Client: The target is the general stress protein FMN-binding split barrel domain-containing protein from Bacillota.

Target sequence: MSEHLTTDPEAIETVRELIKDIDTAMLTTISGERLVSRPMKTQEIEFDGDLWFLTKKDTSKYEDILQDPRVNVSYAGKSYVSISGTAEFVDDPARKKEMLNKIIEKILDTSPDDPNLLLIKIHTETAEYWESGSAIKMVTHLLKKAVGKTSDPKSEPGLNEKVDLSHAPKS

Starting binder sequence: GISIKVNLGPFSFYEGEYDFSKPEDRERFKKDVRKKLDKEVKKLSKEEREHYEKNFDQLAFELMQIYLGILKRLRYKNLFEKLKQ

Consultant: All the structures and binding outcomes here are computational estimates, and none comes from a measurement.

Client: The first round is I2L. The binder's Ile2 sits in a loop against the target's Thr124, Glu125 and Thr126, with a backbone hydrogen bond to Thr6. What happens?

Consultant: The variant is expected to be a stronger binder and becomes the incumbent. Leu2 keeps the strand contacts and adds the target's Ala11, Val15 and Phe47, while its backbone bond moves to Asp8. Leucine branches farther from the backbone than isoleucine, which probably helps it reach this hydrophobic patch.

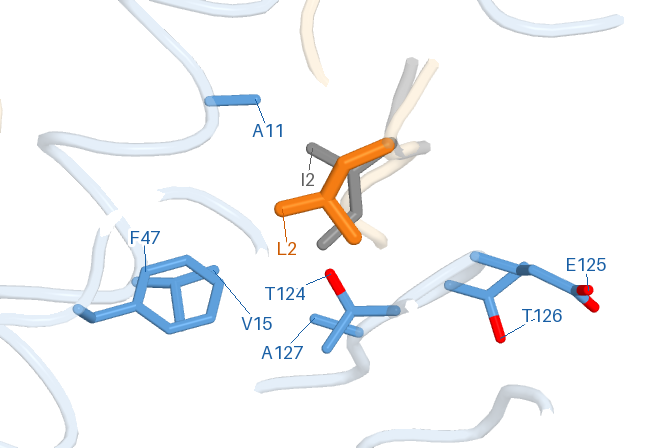
I2L, with the old side chain gray, the new one orange and target residues blue, including Ala11, Val15 and Phe47. Throughout, dashed lines are the polar contacts of just the one model drawn; the text follows the consensus of the predictions, so the two can differ.

Client: What about L8A+R28M+L44V? The binder's Leu8, on its first strand, touches the target's Glu131, Ala135 and Val139. Its loop residue Leu44 meets target Val147, and Arg28, in its first helix, has no lasting contact.

Consultant: By the model, this is much less likely to bind than the incumbent. Ala8 only grazes the target's Glu131 and Val139, and neither Met28 nor Val44 holds a contact. Shortening the leucines plausibly costs hydrophobic packing, though the mutations' effects cannot be separated.

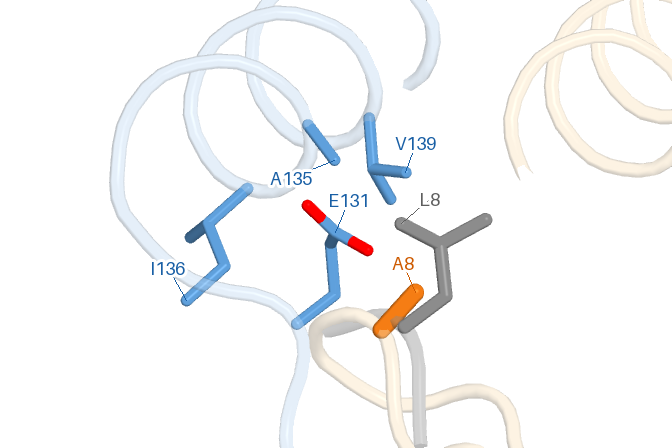
L8A beside the target's Glu131, Ala135, Ile136 and Val139.

Client: In the binder's first strand, Ser3 pairs its backbone with the target's Glu125 and Ala127. How does S3Y fare?

Consultant: A much weaker binder is expected. Tyr3 retains the pairing and adds contact with the target's Leu5, so the contacts don't explain the drop. The large ring may be awkward to accommodate here.

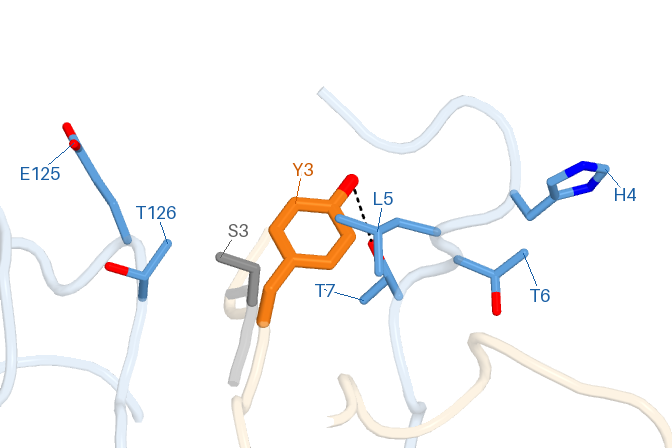
S3Y with the target's Leu5, Thr6, Glu125 and Thr126.

Client: Leu59, in the binder's second helix, rests on the target's Leu142, Leu143 and Ala146. What does L59E do?

Consultant: It makes the design far less likely to bind, by the model, which finds no reliable placement for it. The likely reason is that glutamate would have to shed water against a nonpolar surface, with little to compensate its charge.

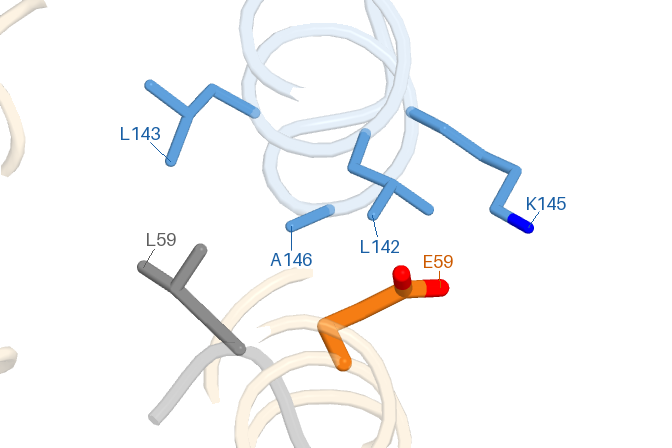
L59E and the target's Leu142, Leu143, Lys145 and Ala146.

Client: The next round is G1N+I4M+Y14L. The binder's terminal Gly1 brushes the target's Asp8 and Glu125, and its strand residue Ile4 lies against target Ala11, Thr14 and Val15. Tyr14, on its second strand, has no steady partner.

Consultant: This combination is expected to be a far weaker binder. Met4 reaches additional target residues, Ala127 and Tyr129, but the binder shifts and its Leu8 loses hold of target Glu131, Ala135 and Val139. Asn1 makes only faint contact and Leu14 nothing steady. The shift may outweigh the local gains, but no single mutation can be blamed.

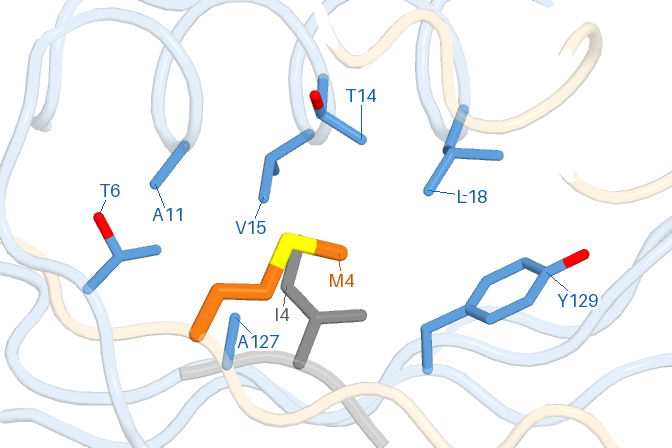
I4M among the target's Ala11, Thr14, Val15, Ala127 and Tyr129.

Client: And H51N? His51, in the binder's second helix, lies on the target's Val147 and Gly148 and hydrogen-bonds to the backbone of Ala146 and Gly148.

Consultant: It is less likely to bind, by the model, so the I2L design remains the incumbent. Asn51 touches the target's Val147 and bonds to its backbone, while the binder's Asn55 picks up target Ala146. Histidine seems to cap the end of this target helix better than the smaller amide.

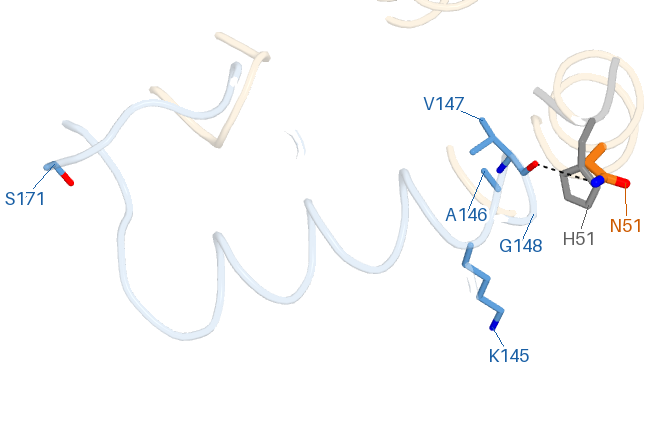
H51N near the target's Ala146, Val147 and Gly148.

Client: Consider K5Y+L59F+I70Y. The binder's Lys5 pairs its strand backbone with target Ala127 and Tyr129 and forms a salt bridge to Glu128. In its second helix, Leu59 covers target Leu142, Leu143 and Ala146, and Ile70 meets target Tyr129 and Glu131.

Consultant: The expectation is a much weaker binder, with no dependable complex from which to read contacts. The aromatic rings may crowd the interface, but which one matters is unresolved.

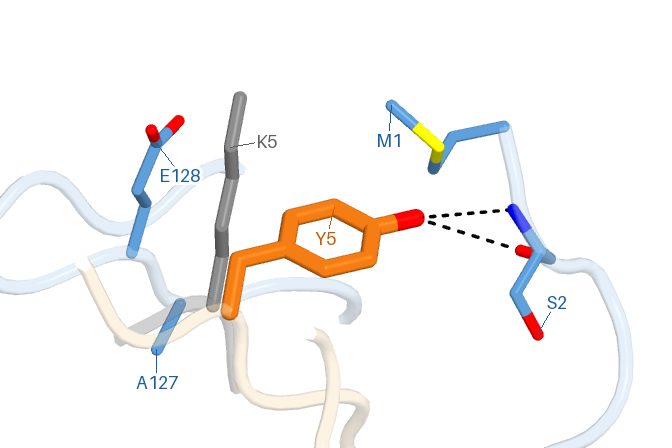
K5Y with the target's Ala127 and Glu128.

Client: How about V6Y+H51Y+K77Q? The binder's strand residue Val6 touches target Tyr129, its His51 bonds to target Ala146 and Gly148, and its helical Lys77 forms a salt bridge with target Glu17.

Consultant: The model rates it far less likely to bind and cannot place it with confidence. Bulky tyrosines, disrupted helix capping or the removed charge could each contribute.

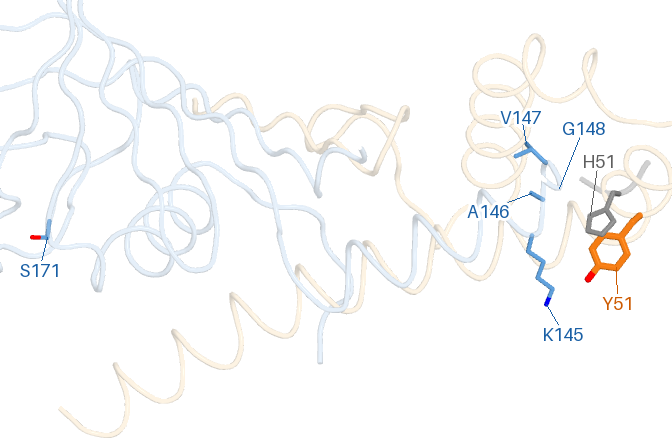
H51Y beside the target's Ala146, Val147 and Gly148.

Client: Glu48, in the binder's second helix, only skims the target's Val147 and Lys149. What comes of E48L?

Consultant: It is expected to be a far weaker binder, and no convincing bound arrangement emerges. Such light contacts don't account for that. Perhaps attraction to the target's Lys149 matters, or this site needs a polar residue.

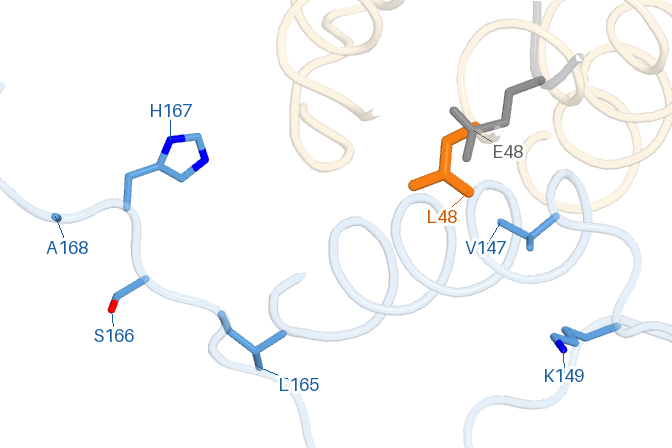
E48L near the target's Val147, Lys149 and His167.

Client: Farther along that binder helix, Leu74 leans on the target's Thr14, Glu17 and Leu18. What about L74I?

Consultant: By the model, this variant is more likely to bind, so the incumbent now carries I2L+L74I. Ile74 keeps the target's Thr14 and Leu18 and exchanges Glu17 for Tyr129, while the binder's Ile4 gains target Ala127. Branching nearer the backbone may fit better between the target's helix and strand.

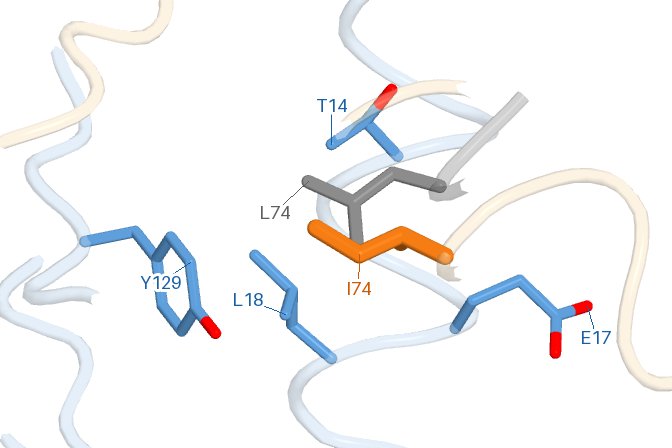
L74I with the target's Thr14, Glu17, Leu18 and Tyr129.

Client: Then comes N7H+E40W+I70V. The binder's Asn7 pairs its backbone with target Tyr129 and Glu131, hydrogen-bonds to Glu128 and touches Trp130. Glu40, in its first helix, sits against target Leu165 and near the like-charged Asp164. Its Ile70 contacts target Glu131 and Ala135.

Consultant: A stronger binder is expected, and all three mutations join the incumbent. His7 preserves the pairing and the Glu128 bond while lying against the target's Tyr129 and Trp130. Trp40 covers target Leu143, Val147 and Ala168, and Val70 still touches target Glu131. The binder's Lys5 loses its salt bridge. Replacing charge repulsion with hydrophobic packing at position 40 is a plausible explanation, but this round isolates none of the mutations.

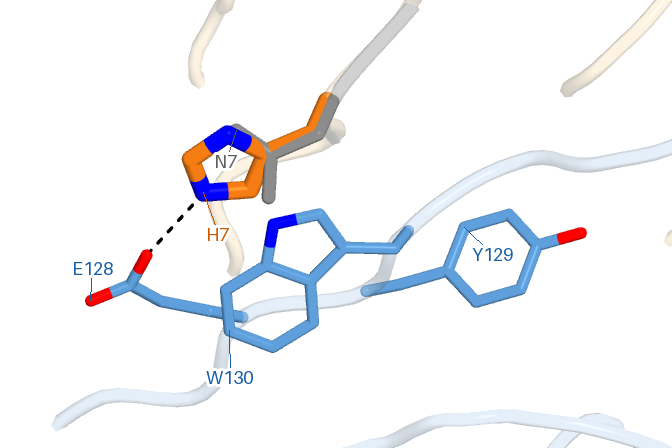
N7H alongside the target's Glu128, Tyr129 and Trp130.

Client: What of L37Q+L59N+L63Y? In the binder's helices, Leu37 touches target Leu143, Leu59 touches target Leu142 and Ala146, and Leu63 also meets Leu142.

Consultant: Against the new incumbent, it is much less likely to bind, by the model. Gln37 hardly reaches the target's Leu143, although Asn59 keeps its neighbors and Tyr63 spans target Leu142 and Leu143. The binder's Phe11 also loses target Val139. Polar amides probably suit this oily surface poorly, though the tyrosine may contribute too.

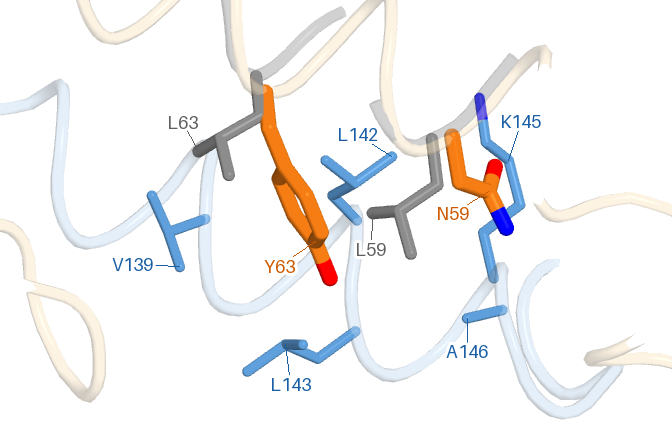
L59N+L63Y facing the target's Val139, Leu142, Leu143 and Ala146.

Client: Next is K5F+K43W+R73N. The binder's Lys5 pairs with the target strand and rests on Glu128. Among its helical residues, Lys43 grazes target His167, while Arg73 hydrogen-bonds to target Tyr129 and forms a salt bridge with Glu131.

Consultant: That design is expected to be a much weaker binder. Phe5 keeps lysine's contacts and Trp43 finds the target's Lys162, but Asn73 holds nothing steadily. Losing arginine's reach and charge is a reasonable suspect, unproven with the other mutations present.

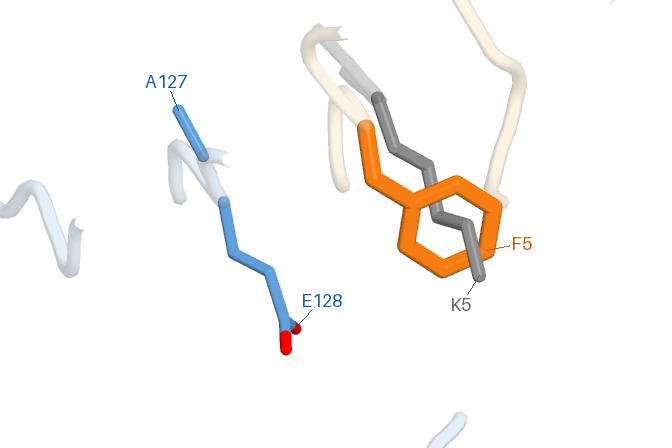
K5F next to the target's Ala127 and Glu128.

Client: What does K5E do alone, given that the binder's Lys5 touches target Glu128 and pairs with Ala127 and Tyr129?

Consultant: The design is about as likely to bind as before, by the model, and the incumbent stays. Glu5 keeps the backbone bonds despite the like charge of target Glu128 nearby, and the binder's Leu63 loses target Leu142. This suggests that the backbone matters more than the charge at position 5.

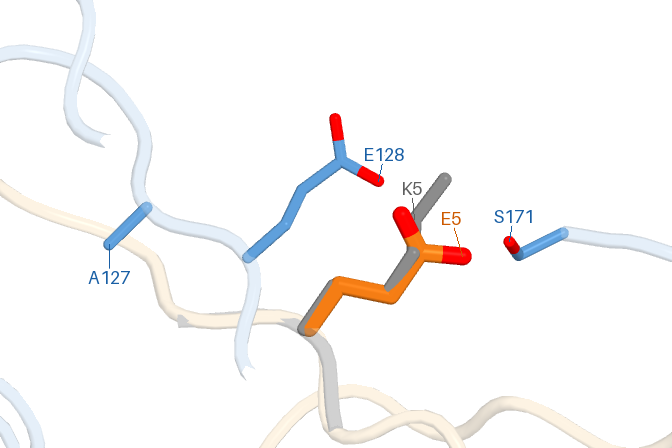
K5E with the target's Ala127, Glu128 and Ser171.

Client: Gly9, in the loop between the binder's strands, makes only glancing contact with target Ile136. How does G9N turn out?

Consultant: It is expected to give a far weaker binder, with no trustworthy placement on the target. The contacts offer little explanation. Glycine may allow a tight turn, or leave room that a side chain would obstruct.

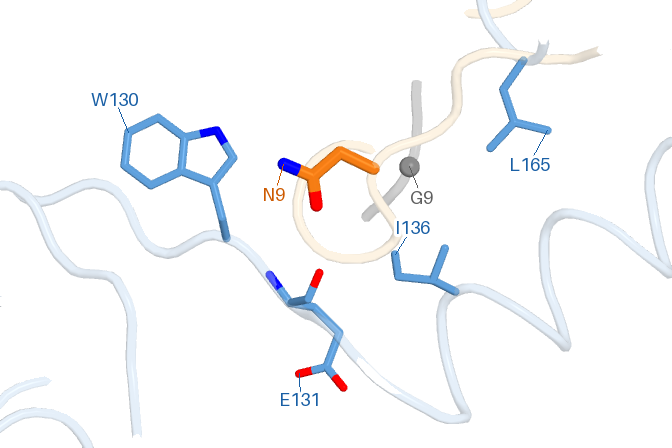
G9N laid onto the incumbent's pose, near the target's Trp130, Glu131 and Ile136.

Client: And E15Y+E48K+H51F? The binder's loop residue Glu15 hydrogen-bonds to target Thr14 and lies against the like-charged Asp8 and Glu10. Its Glu48 now touches target Val147 and forms a salt bridge with Lys149, and its His51 bonds to target Ala146 and Gly148.

Consultant: Binding is much less likely, by the model. Tyr15 bonds to the target's Glu10 and touches Ala11. Lys48 and Phe51 still meet target Val147, but the salt bridge and histidine's hydrogen bonds are gone. Those losses may outweigh any relief of repulsion at position 15.

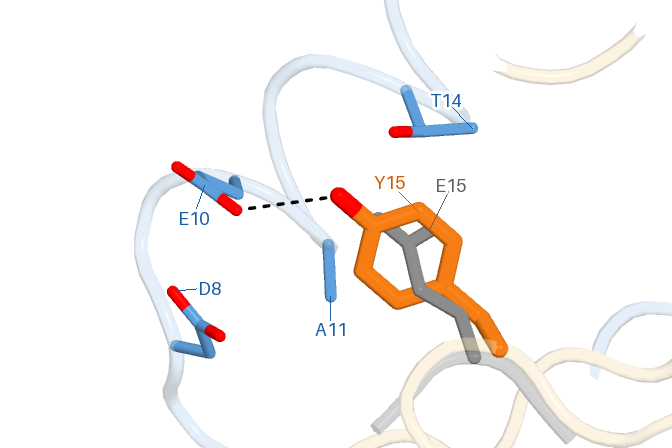
E15Y among the target's Asp8, Glu10, Ala11 and Thr14.

Client: What about Y14K+H51W+L63Y? The binder's Tyr14 has no steady target contact, its His51 caps the target helix at Ala146 and Gly148, and its Leu63 rests on target Leu142.

Consultant: A much weaker binder is expected, and its position on the target is uncertain. Tryptophan may be too large to reproduce histidine's bonds, consistent with the other replacements at 51, but the accompanying mutations could matter as well.

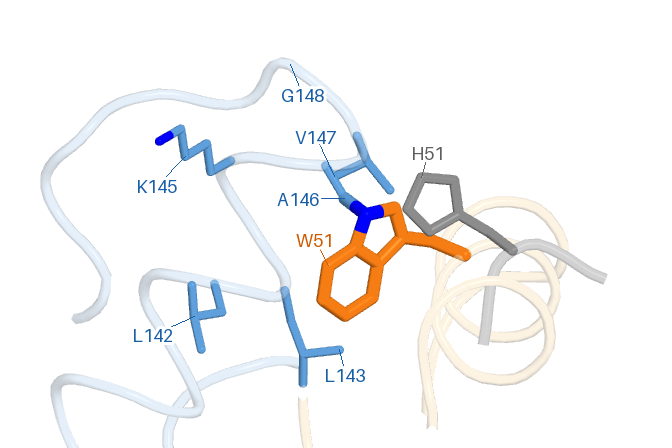
H51W by the target's Lys145, Ala146, Val147 and Gly148.

Client: Which design comes out best overall?

Consultant: The one carrying I2L+N7H+E40W+I70V+L74I. It is expected to be a much stronger binder than the starting design, and its interface is predicted with confidence.

Final sequence: GLSIKVHLGPFSFYEGEYDFSKPEDRERFKKDVRKKLDKWVKKLSKEEREHYEKNFDQLAFELMQIYLGVLKRIRYKNLFEKLKQ

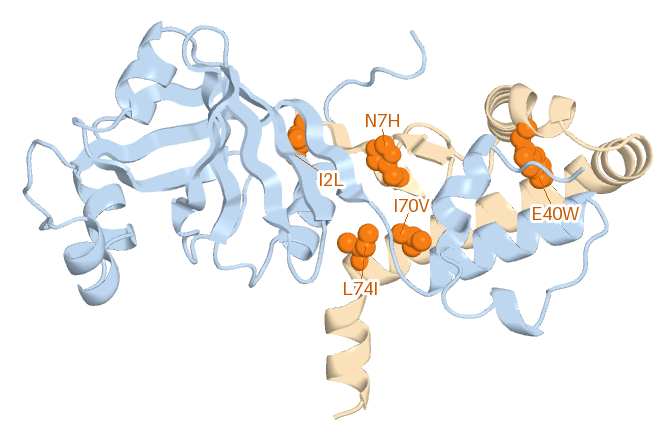
The whole final complex, with the target pale blue, the binder pale orange and side chains that differ from the start as orange spheres.

Client: So what does this target want from a binder?

Consultant: The predictions favor a binder strand whose positions 3, 5 and 7 pair through the backbone with the target's Glu125 to Glu131. Small serine suits 3, either lysine or glutamate serves at 5, and histidine fits at 7. Around that strand they favor aliphatic side chains: Leu2 reaching target Val15 and Phe47, Ile4 on target Ala11 and Val15, Leu8 on target Ala135 and Val139, and Ile74 between target Leu18 and Tyr129.

They also favor hydrophobic cover for the target helix from Met138 to Val147, supplied by the binder's Phe11, Leu37, Trp40, Leu44, Leu59, Leu63 and Ile66. Polar binder residues secure the edges, with His51 bonding to the end of that helix, Glu48 pairing with target Lys149, and Arg73 with target Glu131.

Single mutations in the binder argue against tyrosine at 3, asparagine at 9 or 51, leucine at 48 and glutamate at 59. Less directly, the combined rounds argue against shortening the contacting leucines or making them polar, removing Arg73, and adding aromatic bulk where smaller residues already fit.